Biochemist: What surface does the binder cover on this ABM domain-containing protein from Brevibacillus? Here are the sequences.

Target: MFVKVYKYRIKPDREQEYLEIQKAAESIYERFVDKQSVHLKSKEDDSTWMEIHWYKDEPTYDQAVQLINEQEELQQLYREFMDILVSEENVLEENYLQVLRFVRFIHRE

Starting binder: GKTVSLSWKAQRTLFYFREEKNALIEEVRKEIGGKDEKLIKELKEEFKKESRQLVEELKEEQRKEQ

In silico complex, binder last:
């Protein structure tokens, strides 16, 4: 799997708006793009967030980017996201290939 | 062979390209008073094609930088 990681800071008091933007964007991607994602809030800094996205492959990631370019709803959400960032230039981005994956949860009733 | 996916920096370039084109469309809409929605639709479709071309150019530039 191709894994994209973003880390950034959002403006104070805009967390609820951030969550609504991300939920709306993911509901659109869910219909067109095979991916999983998590959004993480830093425990050390309340304005710092990390996104981790798992795509089947790199072309699938390219499809997600193309949706932003072609879908007015995603373009609007991207505009709103850009507005809540502290600095567009300080968005950290890393690319990974997933080598090993372990998924196990213990059910407790 | 390695493929080059569109980076955050390149995506930001595309965003500003689209914002510029949206502003141009609004200028045209004001000039024609909202009377020719077919022209507006045709301009939007043309800008989408240009956006796709820009994506490919950005990928090629990223490949050269790596």
């Amino acid at each position: 799997m191709f894994v994209k990681v973003y880390k950034y800071r959002i403006k104070p008091d805009r967390e609820q708006e951030y969550l609504e933007i991300q939920k709306a964007a993911e509901s659109i991607y869910e219909r067109f793009v095979d991916k999983q994602s998590v959004h993480l809030k830093s425990k050390e800094d309340d304005s710092t967030w990390m996104e981790i996205h798992w795509y089947k492959d790199e072309p699938t990631y390219d499809q997600a980017v193309q949706l932003i370019n072609e879908q007015e709803e995603l373009q609007q959400l991207y505009r709103e996201f850009m507005d809540i960032l502290v600095s567009e230039e300080n968005v950290l981005e890393e690319n990974y290939l997933q080598v090993l994956r372990f998924v196990r949860f213990i059910h407790r009733e | 062979g390695k493929t080059v996916s569109l980076s955050w920096k390149a995506q930001r370039t595309l965003f500003y390209f689209r914002e510029e084109k949206n502003a141009l469309i609004e200028e045209v809409r004001k000039e024609i008073g909202g009377k020719d929605e077919k022209l507006i639709k045709e301009l939007k479709e043309e800008f989408k094609k240009e956006s796709r071309q820009l994506v490919e150019e950005l990928k090629e530039e990223q490949r050269k930088e790596q």

Structural biologist: It covers a helical stretch of the target from E58 to M82, strand residues including Y6 and E93, and loop residues around E88. The 66-residue minibinder meets it with a short loop and two helices. All structures and binding effects here are computed, not measured.

Biochemist: In the first trial, does the binder attach better after W8G/S51M?

Structural biologist: No, it is predicted to attach less well. The binder's W8, in the first helix, nestles among the target's Y6, Y78, F81, M82, L85, V91 and E93 and hydrogen-bonds to the E88 backbone. Glycine would empty that largely hydrophobic pocket, a likely reason no reliable complex emerges, though S51M in the second helix may contribute.

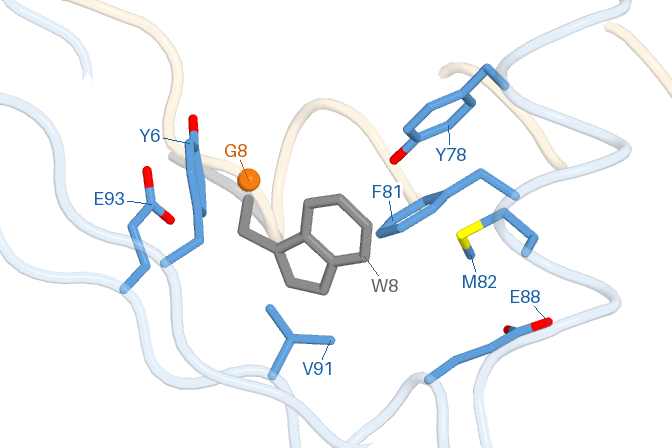
W8G beside target Y6, Y78, M82 and V91, with the old side chain gray, the new one orange and target residues blue. Only one of the repeated predictions is pictured each time, with dashes for its possible hydrogen bonds; only those that persist from model to model count as bonds in the text.

Biochemist: True or false: W8Y/L14R/N22E would boost affinity.

Structural biologist: False; predicted affinity goes down, again without a trustworthy pose. Binder L14 only grazes the target's N69 and N22 has no lasting contact, so I suspect W8Y. Tyrosine is aromatic but may not fill the pocket as tryptophan does.

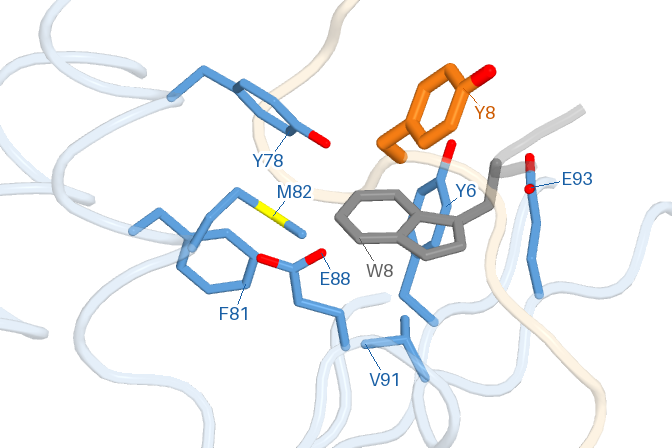
W8Y with target Y6, Y78, F81 and M82.

Biochemist: What does E19K/K59R do to binding?

Structural biologist: It weakens predicted binding, and the pose becomes uncertain. Binder E19 forms a salt bridge with the target's R79, and binder K59 with its D62. Arginine keeps the charge at 59, whereas lysine at 19 would face another positive charge, making it the likelier cause.

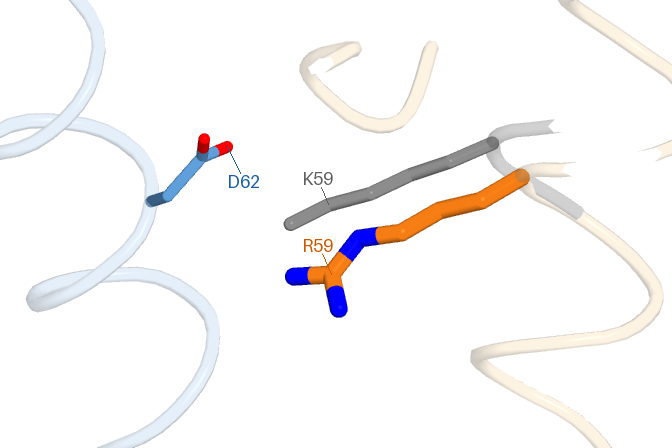
K59R with target D62.

Biochemist: How does L6F/K48G rank against the running best?

Structural biologist: About level in the predictions, so it isn't kept. In the binder's loop, phenylalanine repeats leucine's contact with the target's V65 and backbone hydrogen bond to Y61. Glycine removes only a faint contact with the target's E70. The binder's K59 salt bridge also disappears, at no evident net cost.

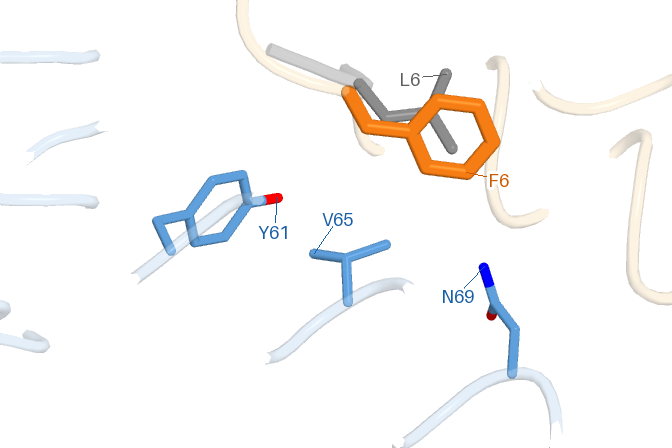
L6F with target Y61, V65 and N69.

Biochemist: How would Q11M/R12M/K59E change the interaction?

Structural biologist: It is expected to weaken it, leaving no dependable pose. Methionines cannot reproduce binder Q11's hydrogen bond to the target's Y61 or R12's salt bridge to its E88, and K59E sets an acid opposite its D62. These effects can't be separated here.

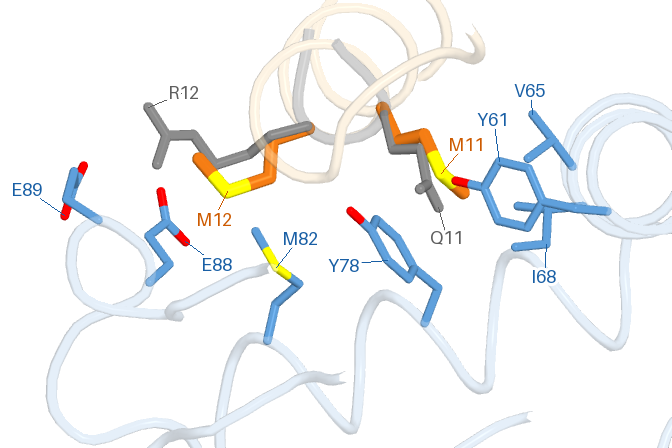
R12M and Q11M with target Y61, V65, M82 and E88.

Biochemist: Is Q11M/E19Q an improvement?

Structural biologist: No, it's predicted to be on par, and the starting design stays. Methionine gives up the hydrogen bond to the target's Y61 but lies against V65 and Y78. Glutamine still reaches the target's R79, now by a hydrogen bond. Q11M therefore looks less guilty in the previous trial.

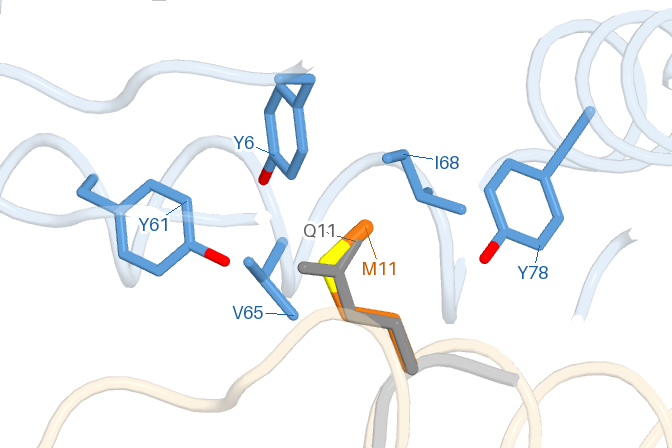
Q11M with target Y61, V65 and Y78.

Biochemist: Does the binder attach better after R18Q/S51W?

Structural biologist: Yes, far better by prediction, and this becomes the running best. Binder S51 hardly reaches the target's N69, while tryptophan spreads across V65, Q66 and N69. At 18, glutamine keeps contact with the target's Q75 but loses arginine's hydrogen bond to N69. The broad ring covering more helix surface plausibly explains the gain, though neither edit appears alone.

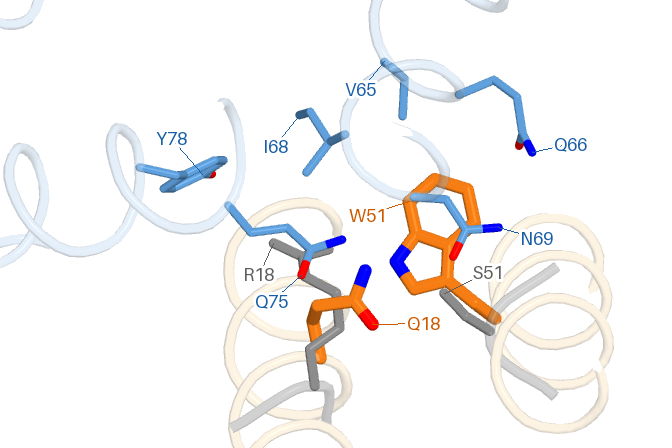
R18Q and S51W with target V65, Q66, N69 and Q75.

Biochemist: True or false: adding S5P/R12Q/K44R would raise affinity.

Structural biologist: False; computed affinity falls. Proline in the binder's loop touches the target's F2, E58, Y61 and N95, but loses serine's hydrogen bond to K4. Glutamine at 12 trades salt bridges with the target's E88 and E89 for a hydrogen bond to E88. Arginine, despite its charge, fails to keep binder K44's bridge to the target's E72. Any of these could matter.

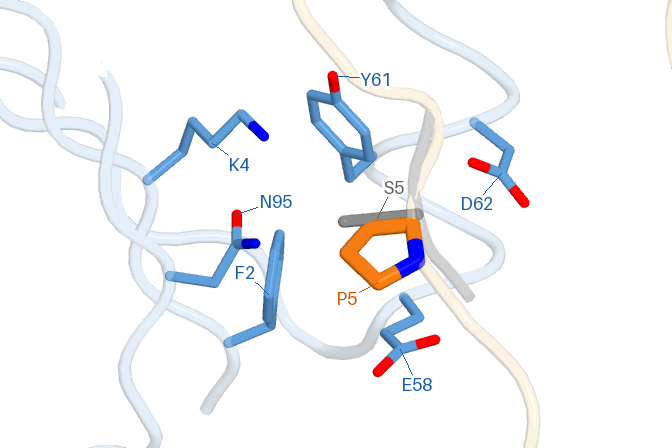
S5P with target F2, K4, E58 and Y61.

Biochemist: What does Q18L/E19S/K59L do to binding?

Structural biologist: It greatly weakens predicted binding. Leucine at 18 adds contact with the target's I68, but the other edits abolish the salt bridges to its R79 and D62. Serine is probably too short to reach R79, which glutamine still manages.

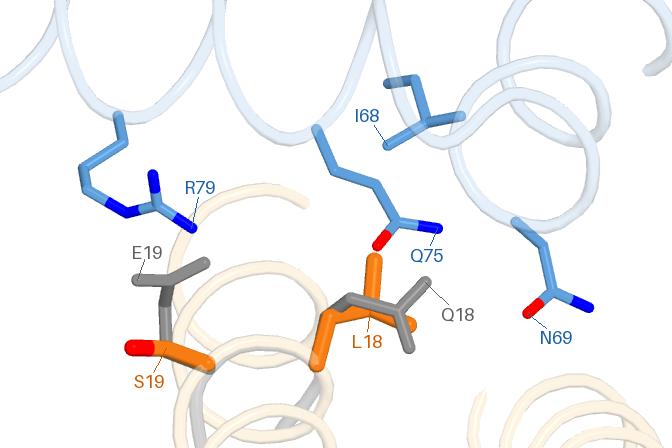
Q18L and E19S with target I68, Q75 and R79.

Biochemist: Where does R12F/Q18K rank?

Structural biologist: Far below the running best in the predictions, with no convincing complex. A rigid aromatic ring may fit poorly beside the target's E88 and E89, and lysine replaces a neutral amide against its Q75. Without a pose, that remains conjecture.

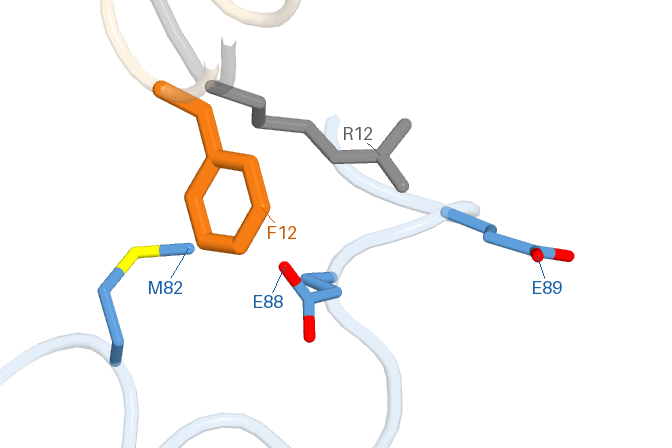
R12F with target M82, E88 and E89.

Biochemist: How would W51Q/R52S change the interaction?

Structural biologist: It is predicted to weaken it sharply. Glutamine merely brushes the target's N69, giving up tryptophan's coverage of V65 and Q66, and serine loses binder R52's contact with Q66. The second helix probably needs bulk here.

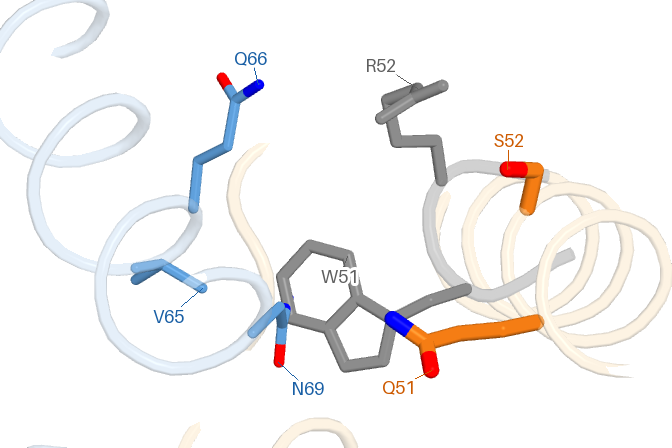
W51Q and R52S with target V65, Q66 and N69.

Biochemist: Is R12K/Q18F an improvement over the running best?

Structural biologist: No, it's a large predicted step backward. Lysine touches the target's M82 and E88 without arginine's salt bridges. Phenylalanine adds the target's I68 and N69 to the Q75 contact, so more contact at 18 is no guarantee of a gain. Which edit costs more is unclear.

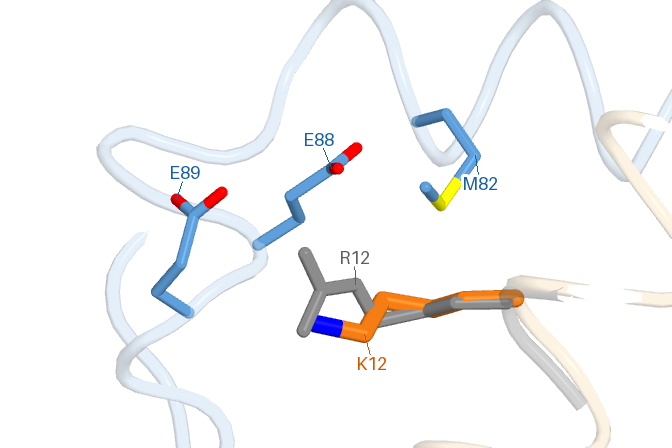
R12K with target M82, E88 and E89.

Biochemist: Does the binder attach better with K44E/W51Y?

Structural biologist: No, much less well in the model. Tyrosine hydrogen-bonds to the target's N69 but leaves V65 and Q66, while reversing the charge at 44 breaks the bridge to its E72. The binder's F15, Q18 and E19 also lose contacts, suggesting that the disturbance reaches the first helix.

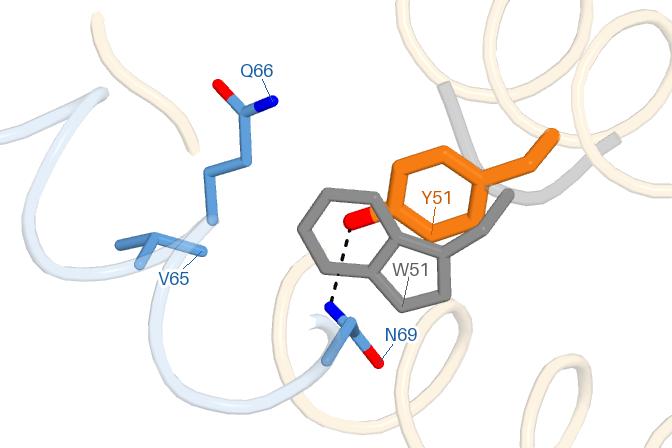
W51Y with target V65, Q66 and N69.

Biochemist: True or false: E19N/K44Q would boost affinity.

Structural biologist: False; predicted affinity drops steeply, and the binder has no reliable placement. Both edits remove charges, those pairing with the target's R79 and E72. Since glutamine is tolerated at 19, asparagine's shorter reach may matter, or the damage may come from 44.

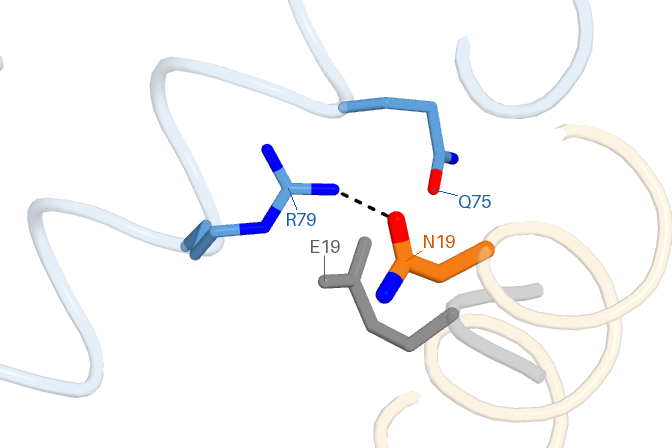
E19N with target Q75 and R79.

Biochemist: What does S7D/Q11R do to binding?

Structural biologist: It strengthens predicted binding, and both edits carry forward. In the running best, binder Q11 hydrogen-bonds to the target's Y6 and Y61. Arginine keeps the Y6 bond, drops Y61 and rests against V65, perhaps helped by its long hydrocarbon stem. Aspartate in the loop only skims the target's K4 and E93, although its charge could suit K4.

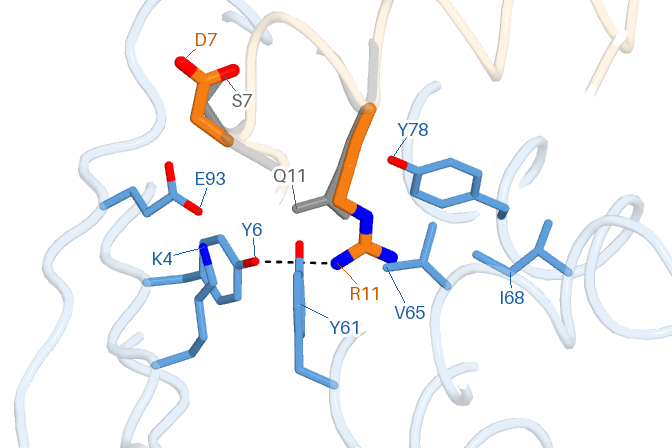
Q11R and S7D with target K4, Y6, Y61, V65 and E93.

Biochemist: How does R11K/K48T rank against that design?

Structural biologist: Far below it, by prediction. Lysine at 11 preserves the contacts with the target's Y6 and V65, which points toward K48T. Binder K48 now engages the target's N69 and forms a salt bridge with E70. Threonine loses nearly all of this, and binder R52's bridge to E70 goes too. K48 has only a marginal contact in the starting design, which may explain why glycine is tolerated there.

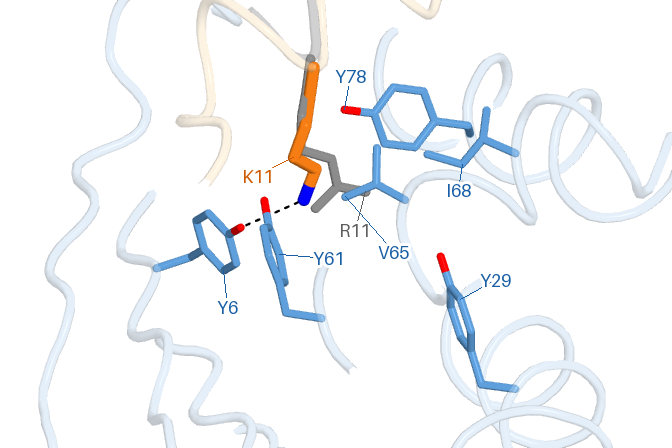
R11K with target Y6, Y61 and V65.

Biochemist: How would R12I/L24Q/I32T change the interaction?

Structural biologist: It is expected to strengthen it, giving a new running best. Isoleucine stays against the target's E88 but loses the salt bridge and the contacts with M82 and E89, while binder W8 regains the target's Y6. Positions 24 and 32 make no persistent target contact before or after. The contacts don't really explain the gain, but they show that the salt bridge at 12 is dispensable in this design.

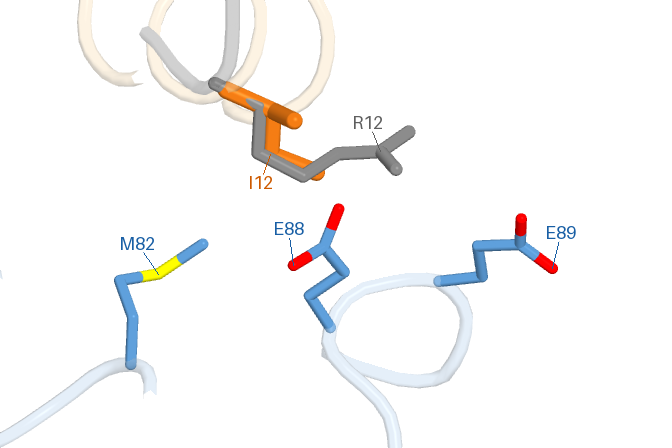
R12I with target M82, E88 and E89.

Biochemist: Which design is best overall?

Structural biologist: That one, carrying S7D/Q11R/R12I/R18Q/L24Q/I32T/S51W. It is predicted to bind far better than the start, with a confidently modelled interface.

Final binder: GKTVSLDWKARITLFYFQEEKNAQIEEVRKETGGKDEKLIKELKEEFKKEWRQLVEELKEEQRKEQ

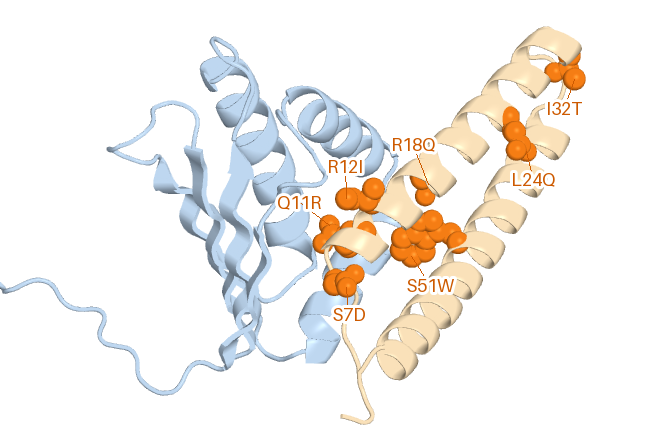
The final complex, with the target pale blue, the binder pale orange and side chains that differ from the start as orange spheres.

Biochemist: So what does this target want from a binder?

Structural biologist: The predictions favor tryptophan at binder position 8, in the pocket around the target's Y6, Y78, M82 and V91, and at 51, across its V65, Q66 and N69. Binder F15 adds an aromatic ring against the target's Y78, R79 and M82, though no trial varies it.

Around these, they favor glutamate at 19 for the target's R79, with glutamine apparently tolerated, and positive side chains at 44, 48, 52 and 59 facing its E72, E70 and D62. The best design also has serine at 5 hydrogen-bonding to the target's E58, arginine at 11 against V65, isoleucine at 12 against E88 and glutamine at 18 against Q75.

They argue against shrinking either tryptophan, even to tyrosine, against short or positive side chains at 19, against leucine, phenylalanine or lysine at 18, and against replacing K44 or, once it is engaged, K48. Because every trial combines edits, each of these preferences remains an inference.